The binder, an antibody Fv, covered a patch of strands and loops rich in glutamate on a beta/gamma crystallin 'Greek key' domain-containing protein from Aspergillus. All structures and binding outcomes described here were predicted by a model, and none was measured.

Target sequence: MYTFRALSLLSTLLLVGLSGASTTTIGIETEEGSRSVQVPLNECHQLGEFEVYGVFISKTCRLFTGVGCTGRTTLLQAGQHSSSEAVYIDSLFCYP

Starting Fv: VH: QITLKESGPTLVKPTQTLTLTCTVSGFSLTDHSVHWIRQPPGKALEWLGVIYRRGSTNYNAAFMSRLTITKDNSKNQVVLTMNNMDPVDTATYYCARRDSGSYSFDYWGQGTLVTVSS VL: DIQMTQSPSSLSASVGDRVTITCKASQDINKHLAWYQQKPGKAPKLLIYDASTRATGVPDRFSGSGYGTDFTFTISSLQPEDIATYFCQQAFNSRSTFGQGTKLEIK

In silico complex, binder last:
Amino acid sequence: MYTFRALSLLSTLLLVGLSGASTTTIGIETEEGSRSVQVPLNECHQLGEFEVYGVFISKTCRLFTGVGCTGRTTLLQAGQHSSSEAVYIDSLFCYP
Amino acid sequence: QITLKESGPTLVKPTQTLTLTCTVSGFSLTDHSVHWIRQPPGKALEWLGVIYRRGSTNYNAAFMSRLTITKDNSKNQVVLTMNNMDPVDTATYYCARRDSGSYSFDYWGQGTLVTVSS
Amino acid sequence: DIQMTQSPSSLSASVGDRVTITCKASQDINKHLAWYQQKPGKAPKLLIYDASTRATGVPDRFSGSGYGTDFTFTISSLQPEDIATYFCQQAFNSRSTFGQGTKLEIK
Repeated sequence: MYTFRALSLLSTLLLVGLSGASTTTIGIETEEGSRSVQVPLNECHQLGEFEVYGVFISKTCRLFTGVGCTGRTTLLQAGQHSSSEAVYIDSLFCYP
Repeated sequence: QITLKESGPTLVKPTQTLTLTCTVSGFSLTDHSVHWIRQPPGKALEWLGVIYRRGSTNYNAAFMSRLTITKDNSKNQVVLTMNNMDPVDTATYYCARRDSGSYSFDYWGQGTLVTVSS
Repeated sequence: DIQMTQSPSSLSASVGDRVTITCKASQDINKHLAWYQQKPGKAPKLLIYDASTRATGVPDRFSGSGYGTDFTFTISSLQPEDIATYFCQQAFNSRSTFGQGTKLEIK
């Protein structure tokens, strides 16, 4: 018979930043479920996620409704952020 | 055992509306999203859209003007409606369940071939 | 939408050969890529998810690798039953897109 346990979230904090490349890991809660996304710092990153209800960020990030960091924007400090309505996030920019 | 099965007409005429039903078993539509994906003969898979566990939908922009996905959780049924069918819409239509962790499609129906011709 | 470009479009190989298929995404999709096998007249079957994790019951000869934009699917020793079309799927966001497929034939 089977034994099935939900895997605890293994934090996928890659130590890439110590070698000169800098990234941050972002948690995203959607209608589909939870995802972790690795995002480079100091550059615009495409996401294209339509059904976002929450984000976990460890850096200050600016979220955008348009491609290439255009359109309406929201600046979020590190932490957990949530919304009662689905939010479209097309791109984001995270600061060191 | 998780299964999905597509049912509906296999032949429609141009301009008619296609209605396909996906009947699911082994999981609840309140716990998982169901997607519609089609494959024209000899061509690539095309994602059409999704209905999420809470009932909201998201559609491929190329089809959203003529595509509607609905569901009845108590009947374990997801319904695809596609208006104004054209011969280029001839394809095998699949419903599939998405795994929320990986966003891969871990269970597919057998598919149903829909031919659009005069 | 995220474009998935797959190569080659077709491939012919002998039993026992190592087969390699590639998939390129139009943007960074991290590890969020899946590989499927589709035999003629059948629904696709999930082989690999998260770029490198084999689905349950998938033989060890099937493997995947990659991160970011460039991904590789490998059959280490081709078997007769592996005749199929193989394709990738970006699993990065809610609007899935698929590669155009690679038709694999055995010489």

Residues are numbered sequentially along each chain, not by an antibody scheme. Each variant was built on the best design so far, called the template, and compared with it.

## Heavy-chain Tyr52 to Leu

In CDR-H2, heavy-chain Tyr52 lay against target Glu31, Glu32 and Glu51. With Leu in its place, predicted binding was essentially unchanged, and the starting design remained the template.

Leu reached only Glu51, and heavy-chain Arg98 and Tyr103 stopped packing against target Glu32. New contacts may have compensated, including heavy-chain Val50 with target Phe50 and heavy-chain Arg53 with target Glu31.

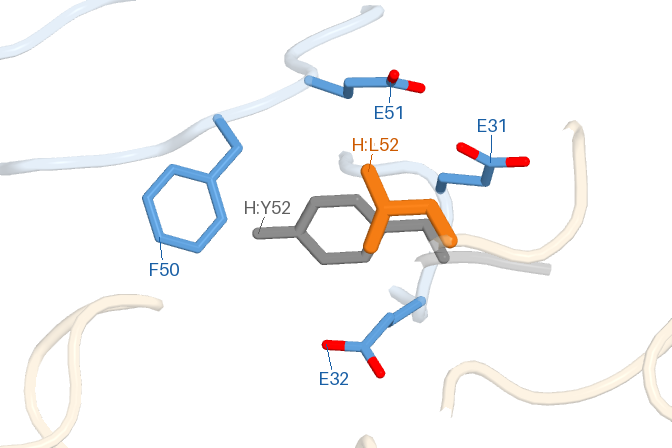
Heavy-chain Tyr52 to Leu, with the old side chain gray, the new one orange, and target Glu31, Glu32, Phe50 and Glu51 blue. Each close-up shows one of several predicted models, with close polar atoms joined by dashes; the text follows the consensus of the predictions, so the two can differ.

## Heavy-chain Ser33 to Tyr

Heavy-chain Ser33, in CDR-H1, hydrogen-bonded to target Glu32. Substituting Tyr was predicted to be harmful, and the template kept Ser.

The variant could not be placed reliably on the target. A bulky ring probably did not fit where the small hydroxyl had met the carboxylate.

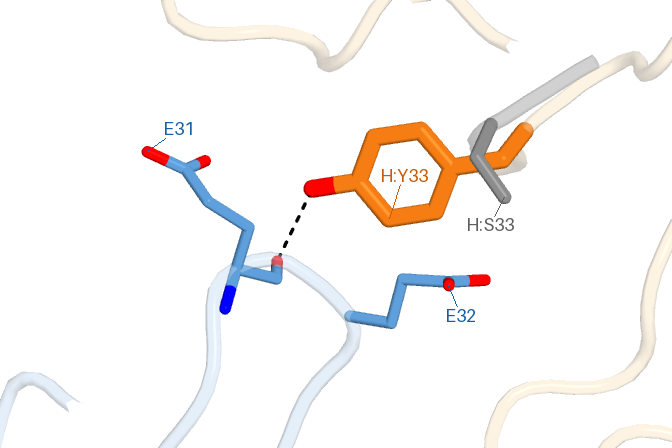
Heavy-chain Ser33 to Tyr, with target Glu31 and Glu32.

## Light-chain His32 to Trp

Light-chain His32, in CDR-L1, rested against target Arg35 and hydrogen-bonded to it and to the backbone of target Ser36. The Trp variant was expected to be a weaker binder and was set aside.

Its position on the target was uncertain. The larger indole may have been hard to accommodate beside this strand.

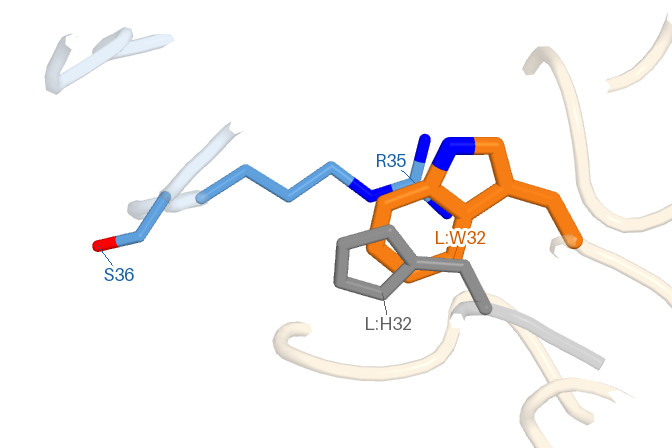
Light-chain His32 to Trp, with target Arg35 and Ser36.

## Light-chain Asn30 to Leu

Also in CDR-L1, light-chain Asn30 touched target Gln38 and hydrogen-bonded to its backbone. Leu gave a predicted loss and was not kept.

It lay against target His45 instead, while a hydrogen bond to target Glu49 passed from light-chain Ser94 to heavy-chain Tyr103. Leu resembles Asn in size but lacks the amide, so losing the backbone bond was the likely cost.

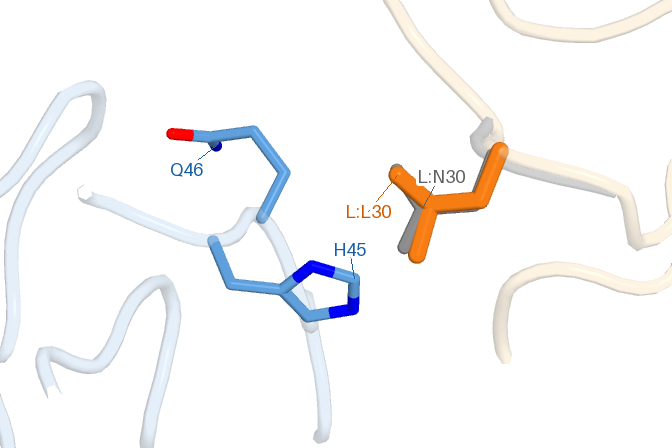
Light-chain Asn30 to Leu, with target His45 and Gln46.

## Heavy-chain Ser56 to Asn

Heavy-chain Ser56, in CDR-H2, only grazed target Glu31 and Glu51. Asn was predicted to be harmless but offered no clear advantage, so Ser stayed.

The amide packed against Glu31 and hydrogen-bonded to it. Such a bond may do little more than repay the cost of displacing water.

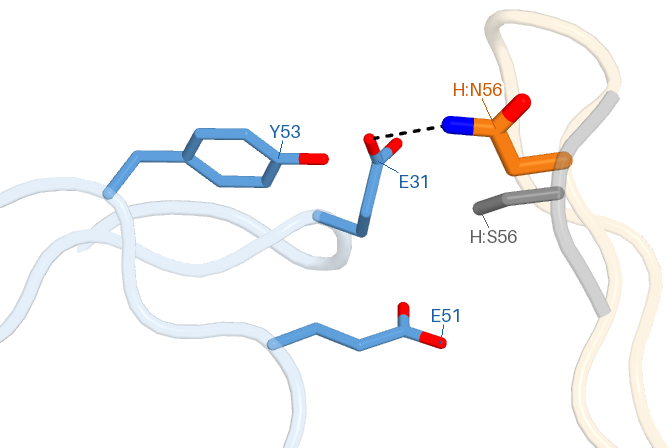
Heavy-chain Ser56 to Asn, with target Glu31, Glu51 and Tyr53.

## Heavy-chain Asn58 to Tyr

Further along CDR-H2, heavy-chain Asn58 made marginal contact with target Phe50 and Glu51. Tyr improved predicted binding, and this variant became the template.

The new side chain hydrogen-bonded to target Glu49 and lay against both Glu49 and Tyr88. Light-chain Gln27 also gained packing with target Gln46. Tyr probably spanned a gap that Asn could not, supplying a broad surface and a hydroxyl suited to a carboxylate.

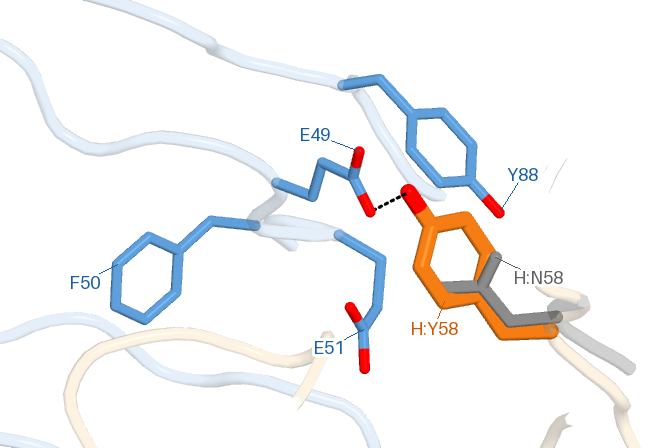
Heavy-chain Asn58 to Tyr, with target Glu49, Phe50, Glu51 and Tyr88.

## Light-chain Asn30 to Gln

Light-chain Asn30 still touched target Gln38 and bonded to its backbone. Lengthening it to Gln reduced predicted binding, and the template stood.

Gln hydrogen-bonded to target His45 instead. Light-chain Gln27 lost its hold on target Gln46, as did light-chain Phe92 on target Val37. Together with the Leu result, this suggested that the backbone bond needed an amide at the reach of Asn.

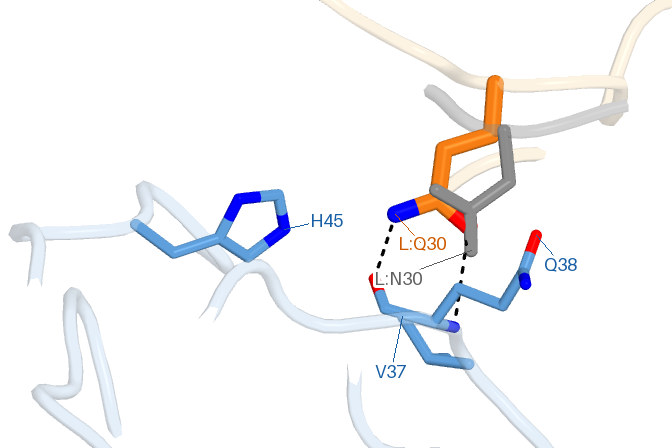
Light-chain Asn30 to Gln, with target Val37, Gln38 and His45.

## Heavy-chain Arg98 to Tyr

In the template, heavy-chain Arg98 of CDR-H3 formed a salt bridge with target Glu32. Tyr brought a large predicted loss and was dropped.

No dependable arrangement of the complex emerged. A neutral ring cannot replace the positive guanidinium, so Glu32 plausibly lost an important countercharge, although the change in shape may also have mattered.

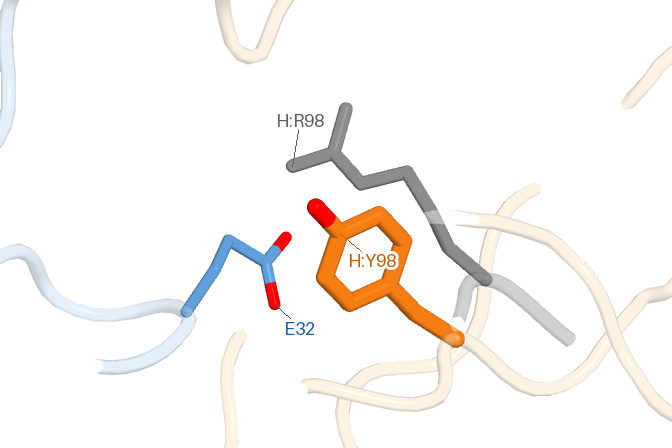
Heavy-chain Arg98 to Tyr, with target Glu32.

## Light-chain His32 to Tyr

By this stage, light-chain His32 simply rested against target Arg35. The Tyr substitution was predicted to be harmful, so His was retained.

Tyr kept that contact and hydrogen-bonded to the backbone of target Ser36, but light-chain Asn30 lost its packing with target Gln38. As with Trp, a ring larger than His may have disturbed the fit of CDR-L1.

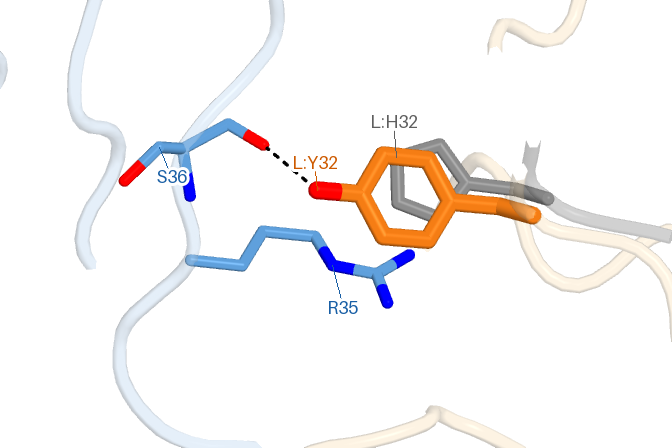
Light-chain His32 to Tyr, with target Arg35 and Ser36.

## Heavy-chain Ser100 to Tyr

Heavy-chain Ser100, in CDR-H3, sat against target Glu32. The Tyr variant was expected to be a much stronger binder and became the template, carrying heavy-chain Tyr58 with it.

The ring covered target Glu32 and Gly33, and the Fv shifted. Heavy-chain His35 gained a hydrogen bond to Glu32, heavy-chain Gly101 bonded to the same residue backbone to backbone, and heavy-chain Arg53 formed a salt bridge with target Glu31. Light-chain Gln27 left target Gln46, and light-chain Asn30 lost its bond to the target Gln38 backbone.

Glycine leaves its backbone open to a flat ring. That packing, with the closer engagement of the acidic loop, probably outweighed the light-chain losses.

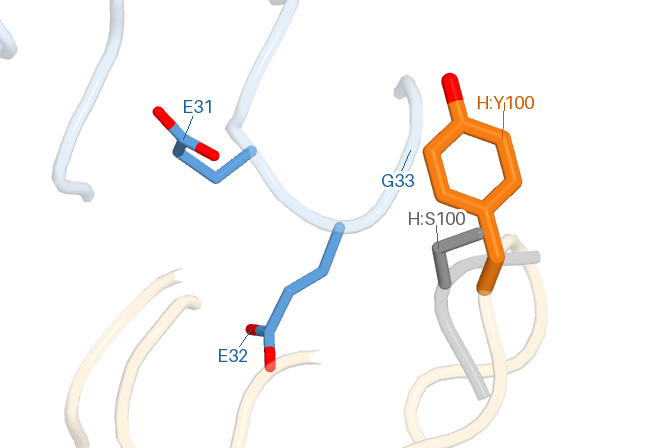
Heavy-chain Ser100 to Tyr, with target Glu31, Glu32 and Gly33.

## Heavy-chain Arg53 to Lys

Heavy-chain Arg53, in CDR-H2, formed a salt bridge with target Glu31 and hydrogen-bonded to its backbone. Predicted binding was reduced with Lys, which was not carried forward.

Lys touched Glu31 and bonded to it through its own backbone, but the salt bridge was gone. Light-chain contacts with target Leu47 and Glu51 also thinned. Charge alone seemed insufficient, perhaps because the branched guanidinium offered a bonding geometry that an amine could not.

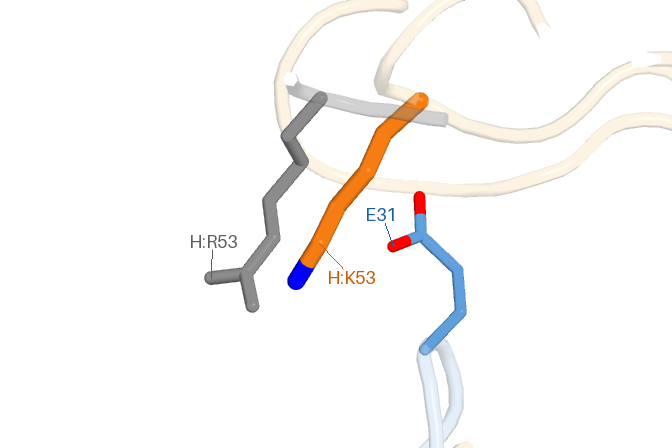
Heavy-chain Arg53 to Lys, with target Glu31.

## Heavy-chain Tyr103 to Gln

Heavy-chain Tyr103, in CDR-H3, lay across target Glu32, Gly33 and Arg35, hydrogen-bonding to target Thr30 and the Gly33 backbone. Gln was predicted to be very harmful and was discarded.

The model found no trustworthy placement for this variant. Gln can form hydrogen bonds, but it probably lacked the reach and flat surface needed here.

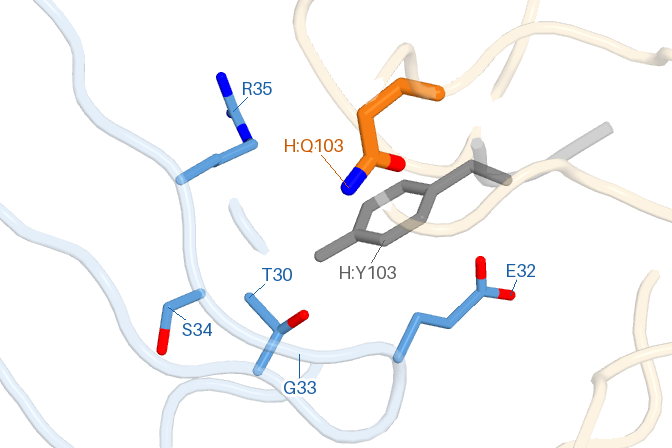
Heavy-chain Tyr103 to Gln, with target Thr30, Glu32, Gly33, Ser34 and Arg35.

## Heavy-chain His32 to Arg

Heavy-chain His32, in CDR-H1, had no consistent contact with the target. Arg left predicted binding about the same, and the template was retained.

Arg found no lasting partner either. Extra positive charge apparently added little without a carboxylate to pair with.

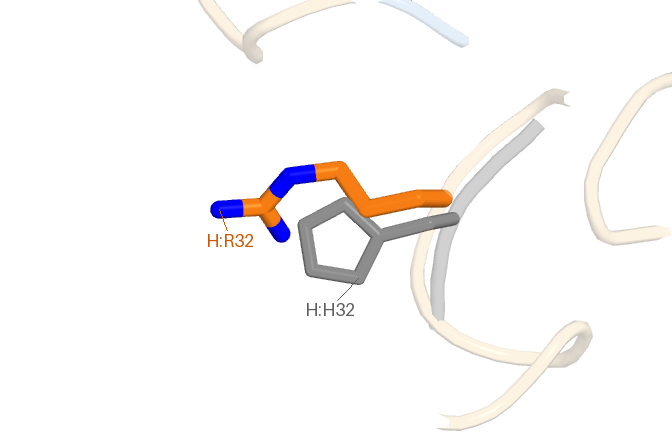
Heavy-chain His32 to Arg, with no target residue near enough to show.

## Heavy-chain Tyr100 to Lys

Heavy-chain Tyr100 covered target Glu32 and Gly33. Replacing it with Lys produced a large predicted loss, so Tyr stayed.

Lys touched only Glu32, without a salt bridge, and the Fv moved. Heavy-chain His35 lost its bond to Glu32 and heavy-chain Tyr58 left target Glu49, while other heavy-chain contacts formed with target Phe50 and Glu51. Neither Ser nor Lys covered Gly33, which suggested that the ring helped seat the binder.

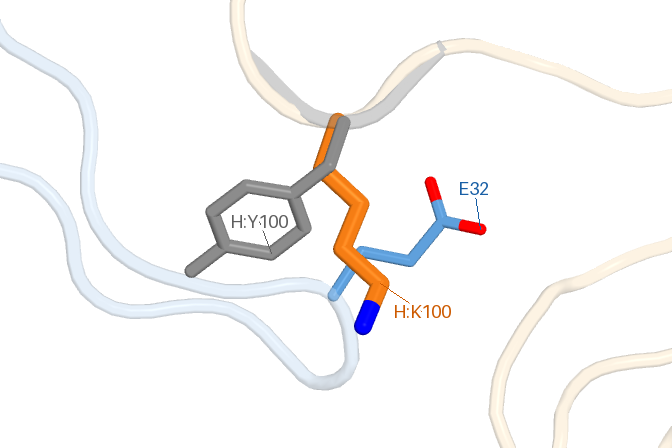
Heavy-chain Tyr100 to Lys, with target Glu32.

## Heavy-chain Tyr103 to Lys

Heavy-chain Tyr103 still engaged target Thr30, Glu32, Gly33 and Arg35. With Lys there, the variant was expected to be a far weaker binder and was not adopted.

Its placement was too uncertain to assign contacts. Since neutral Gln fared similarly, the missing phenol ring was a likelier cause than the added charge.

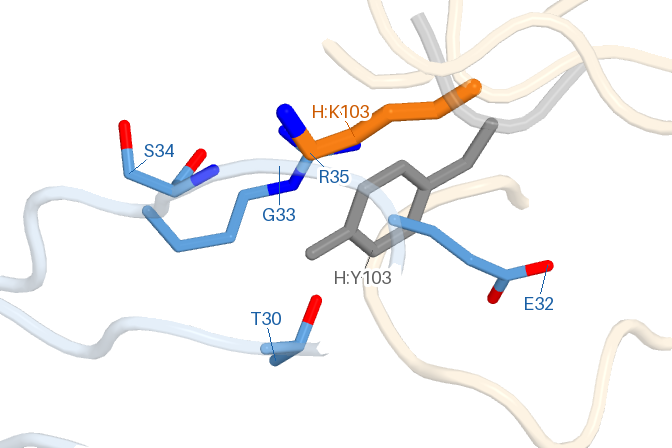
Heavy-chain Tyr103 to Lys, with target Thr30, Glu32, Gly33, Ser34 and Arg35.

## Final design and target preferences

The best design combined heavy-chain Asn58 to Tyr with heavy-chain Ser100 to Tyr. It showed a large predicted gain over the start, and its interface was modelled with moderate confidence.

Final Fv: VH: QITLKESGPTLVKPTQTLTLTCTVSGFSLTDHSVHWIRQPPGKALEWLGVIYRRGSTYYNAAFMSRLTITKDNSKNQVVLTMNNMDPVDTATYYCARRDYGSYSFDYWGQGTLVTVSS VL: DIQMTQSPSSLSASVGDRVTITCKASQDINKHLAWYQQKPGKAPKLLIYDASTRATGVPDRFSGSGYGTDFTFTISSLQPEDIATYFCQQAFNSRSTFGQGTKLEIK

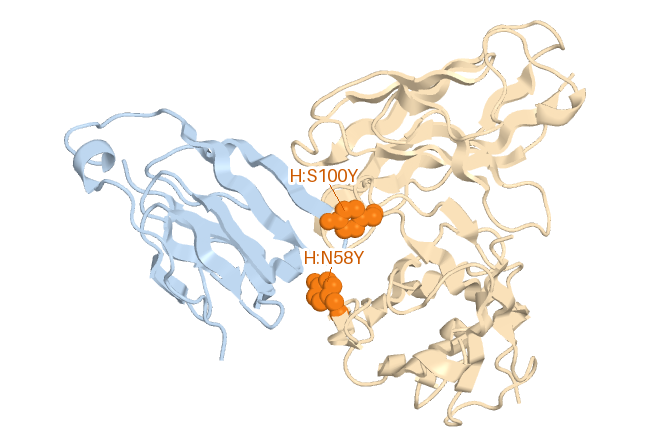
The final complex, with the target pale blue, the binder pale orange, and the substituted heavy-chain Tyr58 and Tyr100 as orange spheres.

The predictions favored a binder centered on the target loop at Glu31 and Glu32. Arginines at heavy-chain positions 53 and 98 paired with these acids, while heavy-chain Ser33 and His35 supplied hydrogen bonds. Tyrosines were preferred at heavy-chain positions 100 and 103, over target Glu32 and Gly33, and at heavy-chain position 58, beside target Glu49 and Tyr88. In the light chain, compact His32 suited target Arg35, and Asn30 was preferred when tested, before the Fv shifted. CDR-L3 contacted target Arg35 and Glu49 through Glu51 but was never varied.

The predictions argued against larger aromatic side chains at heavy-chain position 33 or light-chain position 32, against Lys as a stand-in for heavy-chain Arg53, and most strongly against giving up heavy-chain Arg98 or trading the CDR-H3 tyrosines for flexible polar side chains.